Designing a Minibinder Against a Pseudomonas TIGR02391 Family Protein

A largely helical surface with exposed aromatic and aliphatic side chains poses a problem of fit. A binder must shield these oily groups from water while accommodating the acids and amides among them. The target here is a TIGR02391 family protein from Pseudomonas, and the binder is a 76-residue minibinder. All structures and changes in binding described here are computed, not measured.

Target sequence: MIFGYIDLAVRFFDSPDLAISTAFRRLEDIVRDRIGVYDKSGSNLFKRAFEGDQSVLHWDDLDRGEQTGKSGLFVAVFLAYRNPRAHREMITDPSEAVREFMLINQLYILEALSIPRVNDVSV

Starting binder sequence: SMNFLDMNDEDVQELVIKLLRKKIPGSEPLVEQVKKLNTAQIVEFLKKLVASISDPKLKKIFEYATEFVKPVKAHQ

The starting binder lays its N-terminal loop against target Tyr5, Met102 and Asn105, while its first and fourth helices meet around target Phe13. Each variant is compared with the parent, the best design so far, which at first is this starting sequence.

The first variant changes binder aspartate 11 to glutamate. The prediction is that binding stays flat. Neither acid makes steady contact with the target from this position in the first helix, so the extra methylene probably has little to act on. The parent is kept.

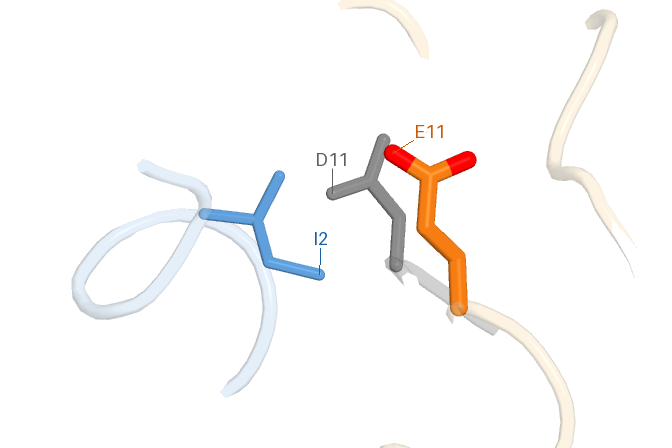
Aspartate 11 to glutamate near target Ile2, with the old side chain gray, the new one orange and target residues blue. Throughout, dashed lines are the polar contacts of just the one model drawn; the text counts only contacts that most of the models share.

With binder methionine 2 to leucine and lysine 23 to isoleucine in place, predicted binding falls. In the parent, Met2 in the loop rests on target Tyr5, Asn105 and Tyr108, and Lys23 in the first helix forms a salt bridge with target Asp14. Isoleucine cannot supply that charge, but the variant has no reliable modelled pose, and the loss cannot be assigned to either edit. Both are dropped.

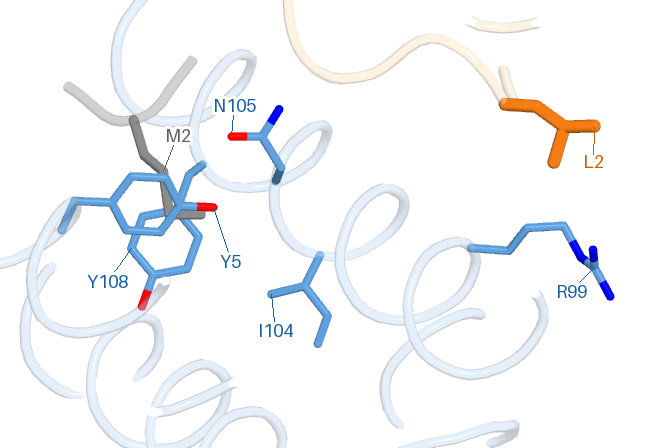
Methionine 2 to leucine, laid onto the parent's pose, with target Tyr5, Asn105 and Tyr108.

Changing binder lysine 18 to methionine makes for a binder of about the same predicted strength. Lys18, in the first helix, pairs with target Asp7 and lies against Val10. Methionine gives up the salt bridge and touches target Ile6 and Val10, while the binder's loop loses some contacts. Nonpolar contact may offset the loss, or the salt bridge may be worth little. The parent stays.

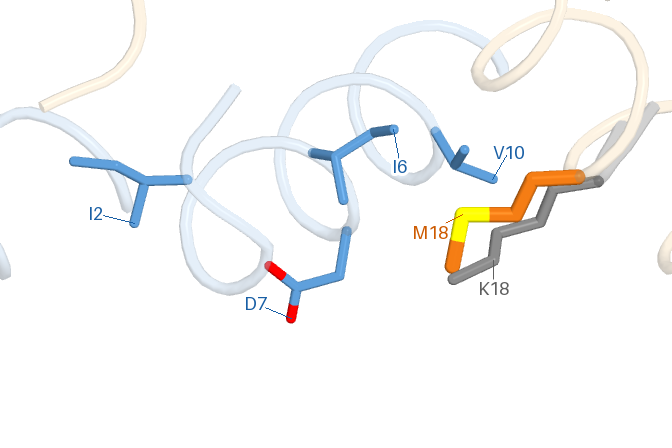
Lysine 18 to methionine, with target Ile6, Asp7 and Val10.

For binder asparagine 3 to histidine, predicted affinity is compromised. Asn3 sits in the loop against target Ile109. A ring may be harder to fit there than a small amide, but the variant cannot be placed with confidence, so no contacts confirm this. Asparagine is retained.

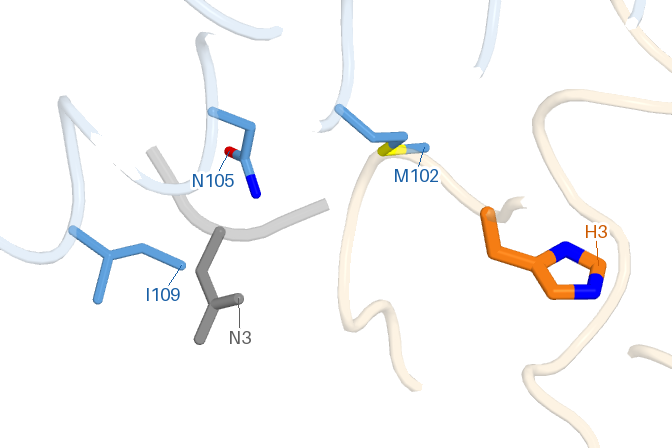
Asparagine 3 to histidine, laid onto the parent's pose, with target Met102, Asn105 and Ile109.

The proline 71 to threonine variant looks, in the prediction, like a far better binder than the parent. Binder Pro71, in the fourth helix, has no steady contact with the target, whereas threonine settles against target Val98 and Met102. Its methyl group suits these nonpolar neighbors, and replacing proline restores a backbone NH, which may steady the helix. This variant becomes the parent.

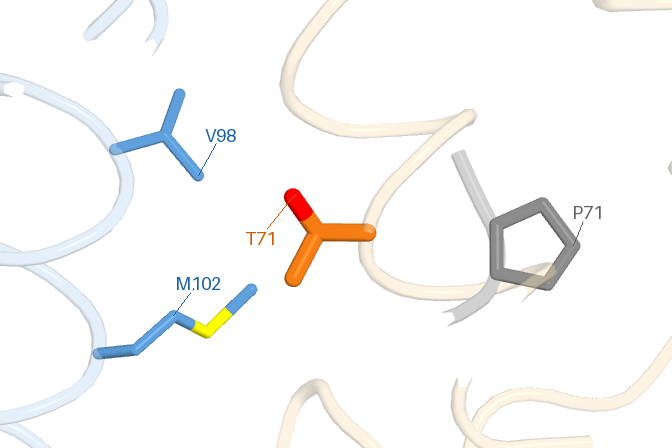
Proline 71 to threonine, with the old binder laid onto the new pose, beside target Val98 and Met102.

Made on this new parent, the aspartate 11 to glutamate variant is predicted to be essentially no different in binding. Either binder residue only grazes target Ile6. Although the backbone of binder Asn3 gains a hydrogen bond to target Asn105, the longer acid again brings no advantage and is left out.

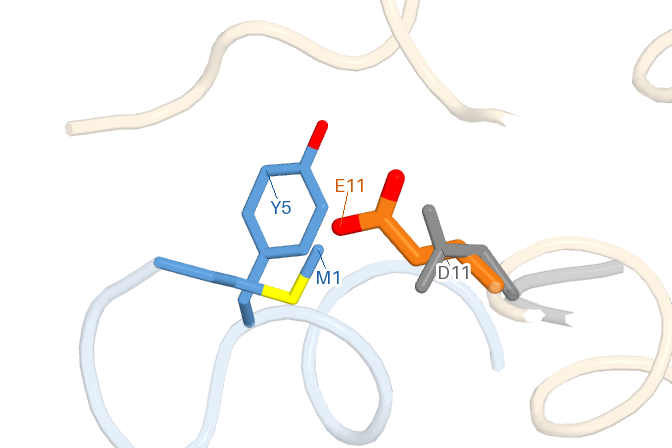
Aspartate 11 to glutamate, with target Met1 and Tyr5.

The next variant combines binder methionine 2 to glutamine with leucine 30 to tyrosine. The predicted call is that binding is up. Gln2 keeps methionine's contact with target Tyr5 and its backbone hydrogen bond to Asn105, but leaves Leu8 and Tyr108. Binder Asn3 gains a hydrogen bond to target Gln106, and Thr71 loses contact with target Val98. Position 30, in the binder's second helix, has no steady target contact before or after. The loop may sit better, or tyrosine may help the fold, but the two effects cannot be separated. Both edits pass into the new parent.

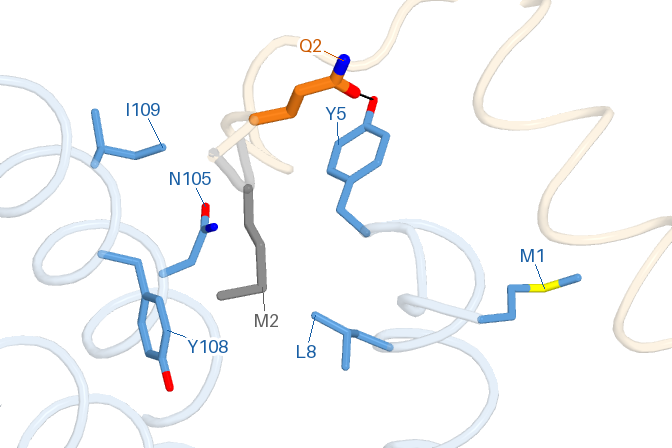
Methionine 2 to glutamine, with target Tyr5, Leu8, Asn105 and Tyr108.

With binder phenylalanine 4 to tryptophan in place, predicted binding falls sharply. Phe4 reaches from the loop to target Tyr5, Ala9, Phe101, Met102 and Asn105, and its backbone hydrogen-bonds to Asn105. Tryptophan trades Ala9 for Leu8 and bonds to the backbone of Tyr5. Binder positions 2 and 4 lose their backbone bonds to target Asn105, and Asn3 switches from target Gln106 to Asn105. The larger ring appears to unseat the loop, and the parent is kept.

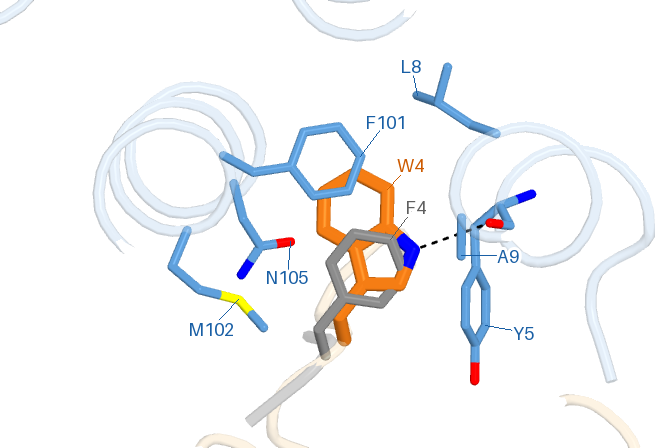
Phenylalanine 4 to tryptophan, with target Tyr5, Leu8, Ala9, Phe101, Met102 and Asn105.

Together, serine 1 to alanine and tyrosine 64 to arginine make for a worse binder in the prediction. Binder Tyr64, in the fourth helix, covers target Phe12, Phe13, Pro16, Pro94 and Ala97 and hydrogen-bonds to the backbone of Thr92. Arginine bonds to the Phe13 backbone instead and leaves Phe12 and Ala97, plausibly because a charged chain covers a nonpolar patch less well than a ring. However, the binder's first residue also loses target Tyr108, and the loop loses hydrogen bonds, so either edit may contribute. Neither is kept.

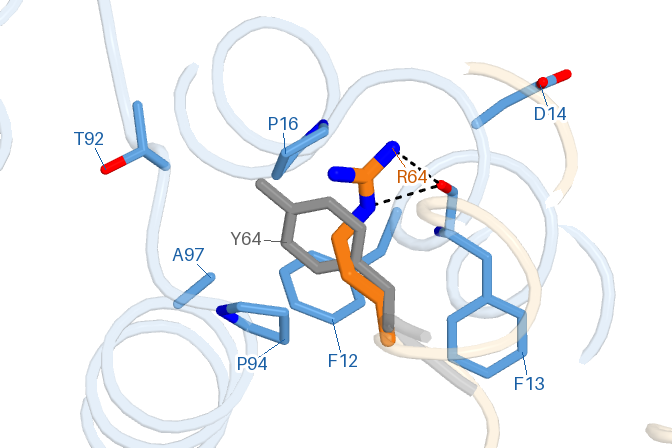
Tyrosine 64 to arginine, with target Phe12, Phe13, Pro16, Thr92, Pro94 and Ala97.

For binder leucine 15 to glutamate with glutamate 63 to lysine, predicted affinity is severely compromised. Leu15, in the first helix, lies on target Ile6, Ala9 and Phe13, while Glu63, in the fourth, just brushes target Pro94. No dependable pose emerges. Burying a carboxylate among nonpolar groups is the likelier cause, though the pairing leaves this unproven. The parent stands.

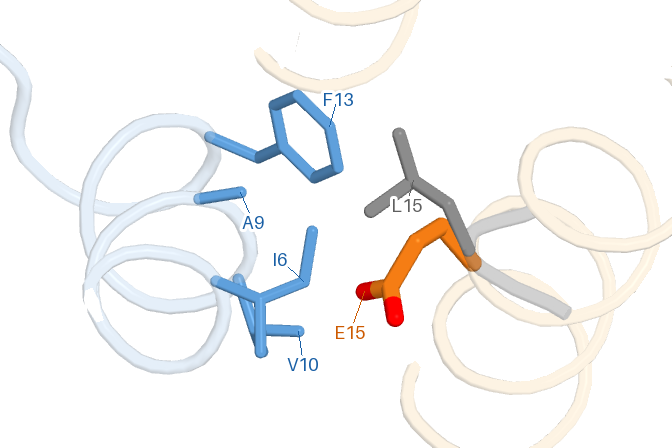
Leucine 15 to glutamate, with target Ile6, Ala9, Val10 and Phe13.

The variant with leucine 19 to phenylalanine and glutamate 67 to lysine looks like a far worse binder than the parent in the modelling. In the parent, binder Leu19 touches target Phe13, and Glu67 lies along target Pro94 and Ser95. Crowding at Phe13 or the charge reversal could be responsible, but the variant's position is too uncertain to tell. Both edits are discarded.

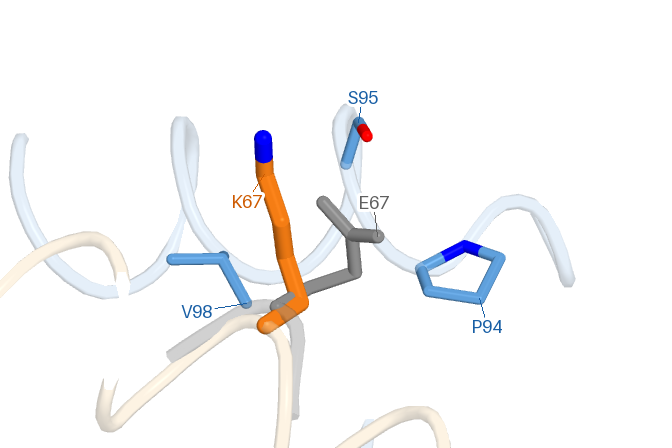
Glutamate 67 to lysine, with target Pro94, Ser95 and Val98.

The lysine 18 to alanine variant is predicted to bind about as well as the parent. Binder Ala18 loses both the salt bridge to target Asp7 and the contact with Val10, and scarcely reaches Ile6. Since methionine is also tolerated, this ion pair seems dispensable, perhaps because water solvates the separated charges about as well. Lysine remains.

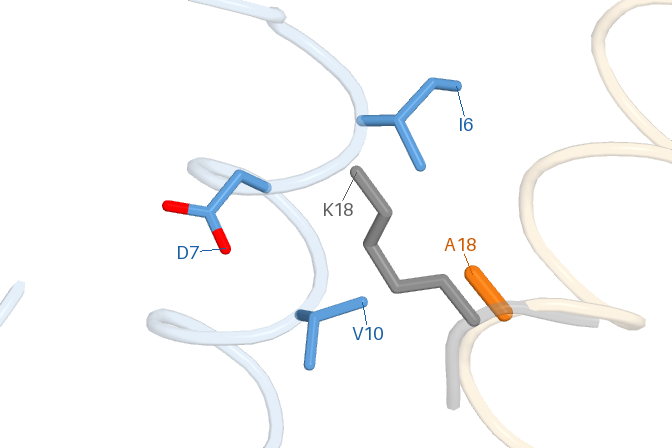
Lysine 18 to alanine, with target Ile6, Asp7 and Val10.

For binder aspartate 11 to tryptophan, the predicted call is that binding is far down. Tryptophan presses on target Tyr5 and Ile6, which aspartate only skims. Meanwhile, binder Gln2 loses its packing on target Tyr5, and Asn3 loses target Gln106 and Ile109. A position that tolerates either acid apparently cannot take a bulky ring without disturbing the loop. The edit is dropped.

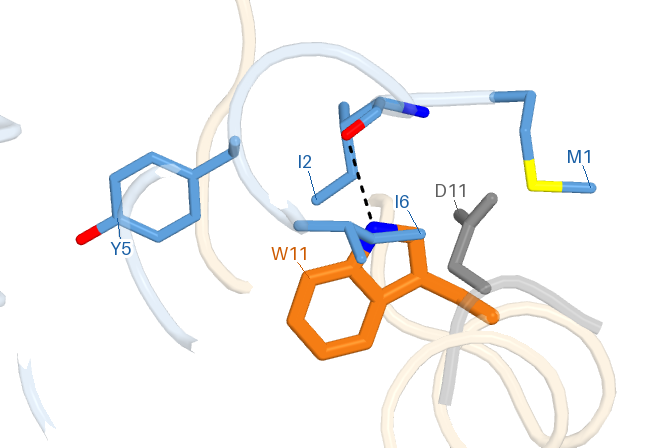
Aspartate 11 to tryptophan, with target Met1, Ile2, Tyr5 and Ile6.

With binder glutamate 63 to tyrosine in place, predicted binding stays roughly level. The ring turns a glancing contact with target Pro94 into a firm one, but binder Lys60 loses Pro94 and Tyr64 loses target Ala97. The new contact seems to replace others without adding to them, and the parent is unchanged.

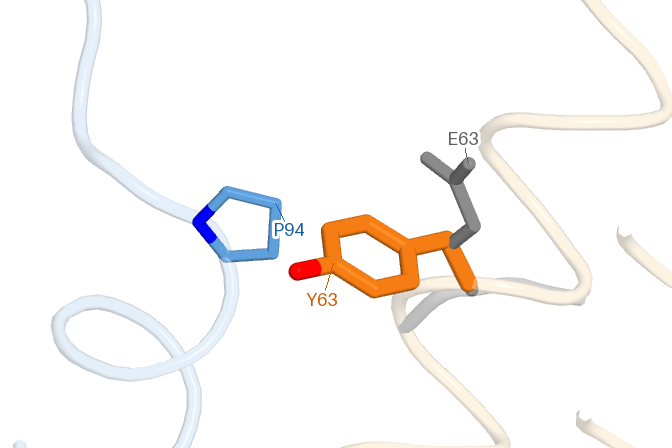
Glutamate 63 to tyrosine, with target Pro94.

Combining asparagine 3 to phenylalanine with tyrosine 64 to arginine makes for a much worse predicted binder. Binder Phe3 spreads over target Asn105, Tyr108 and Ile109 but cannot hydrogen-bond to Gln106, and its neighbors on both sides lose their backbone bonds to Asn105. Binder Arg64 again gives up target Phe12, Ala97 and Thr92. The drop exceeds that of the earlier Arg64 variant, which suggests, as histidine did, that a ring suits position 3 poorly. Neither edit is isolated here, and neither is kept.

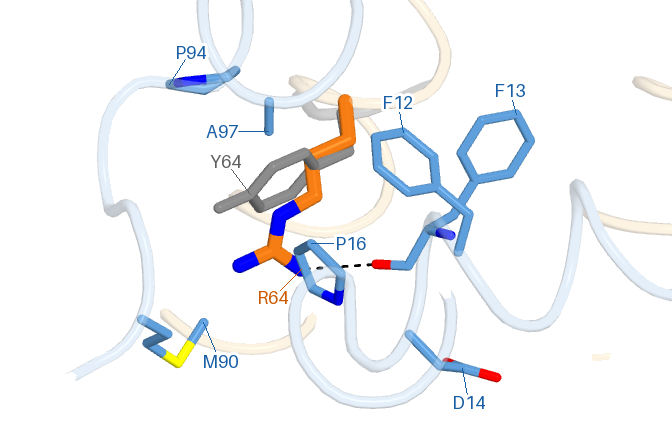
Tyrosine 64 to arginine, with target Phe12, Phe13, Pro16, Pro94 and Ala97.

For binder serine 1 to tyrosine with phenylalanine 4 to serine, predicted affinity is badly compromised. Binder position 1 moves from target Tyr108 to Ile109 and Leu113. Ser4 keeps only target Tyr5, leaving Ala9, Phe101, Met102 and Asn105, and the loop loses hydrogen bonds. Serine is probably too small and polar for a space that tryptophan overfills, although Tyr1 may share the blame. The parent is retained.

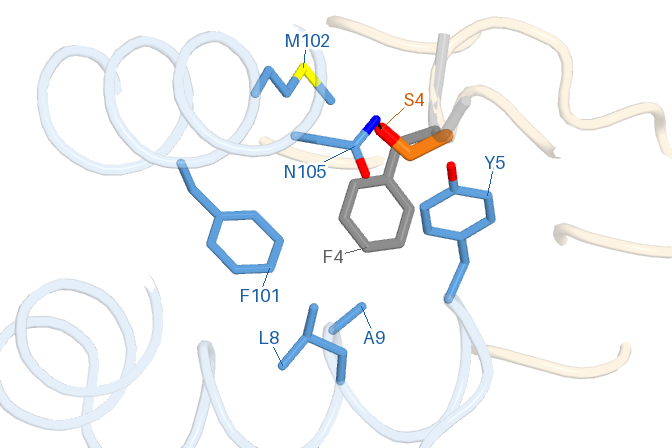
Phenylalanine 4 to serine, with target Tyr5, Ala9, Phe101, Met102 and Asn105.

The variant with glutamate 14 to asparagine and phenylalanine 68 to histidine looks like a far weaker predicted binder than the parent. Binder Glu14 touches target Ile6, while Phe68, in the fourth helix, nestles among target Ala9, Phe12, Phe13, Phe101 and Met102. The variant has no trustworthy pose. A polar imidazole in this oily hollow is the more plausible cause, but it is not tested alone. Both edits are dropped.

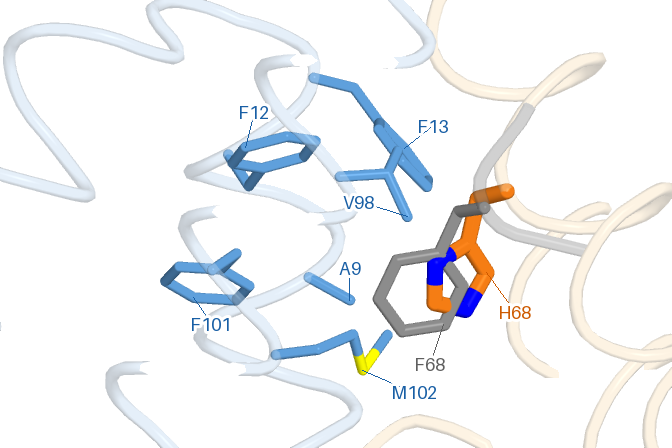
Phenylalanine 68 to histidine, with target Ala9, Phe12, Phe13, Phe101 and Met102.

The best design overall carries proline 71 to threonine, methionine 2 to glutamine and leucine 30 to tyrosine. It has a confidently modelled interface and is predicted to bind far better than the starting design.

Final binder sequence: SQNFLDMNDEDVQELVIKLLRKKIPGSEPYVEQVKKLNTAQIVEFLKKLVASISDPKLKKIFEYATEFVKTVKAHQ

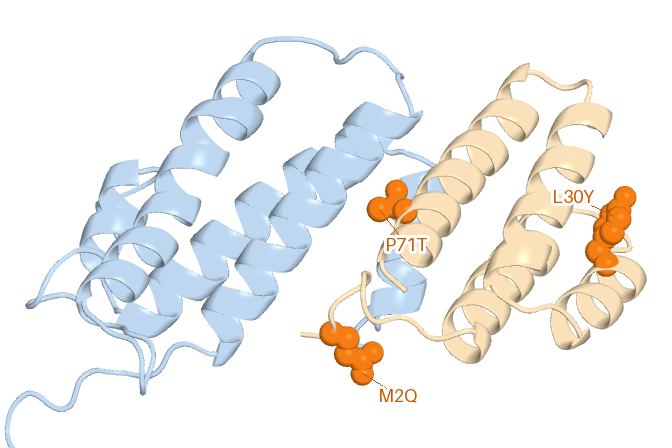
The final complex, with the target pale blue, the binder pale orange and side chains that differ from the start as orange spheres.

The predictions favor a binder that covers the target's nonpolar face, around Ala9, Phe12, Phe13, Phe101 and Met102, with closely fitting side chains. On the binder, that means phenylalanine at 4 and, judging from paired edits, phenylalanine at 68, leucine at 15 and 19, and tyrosine at 64. Threonine in place of proline at 71, next to target Met102, gives the clearest predicted gain. The loop fares best with glutamine at 2, favored only together with Tyr30, and asparagine at 3, in an arrangement that hydrogen-bonds to target Asn105 and Gln106. Binder positions 18 and 63 tolerate the replacements tried singly. The predictions argue against charged or strongly polar groups on the nonpolar face, and against bulky rings at binder positions 3 and 11 or tryptophan at 4, where any added contact appears to come at the loop's expense.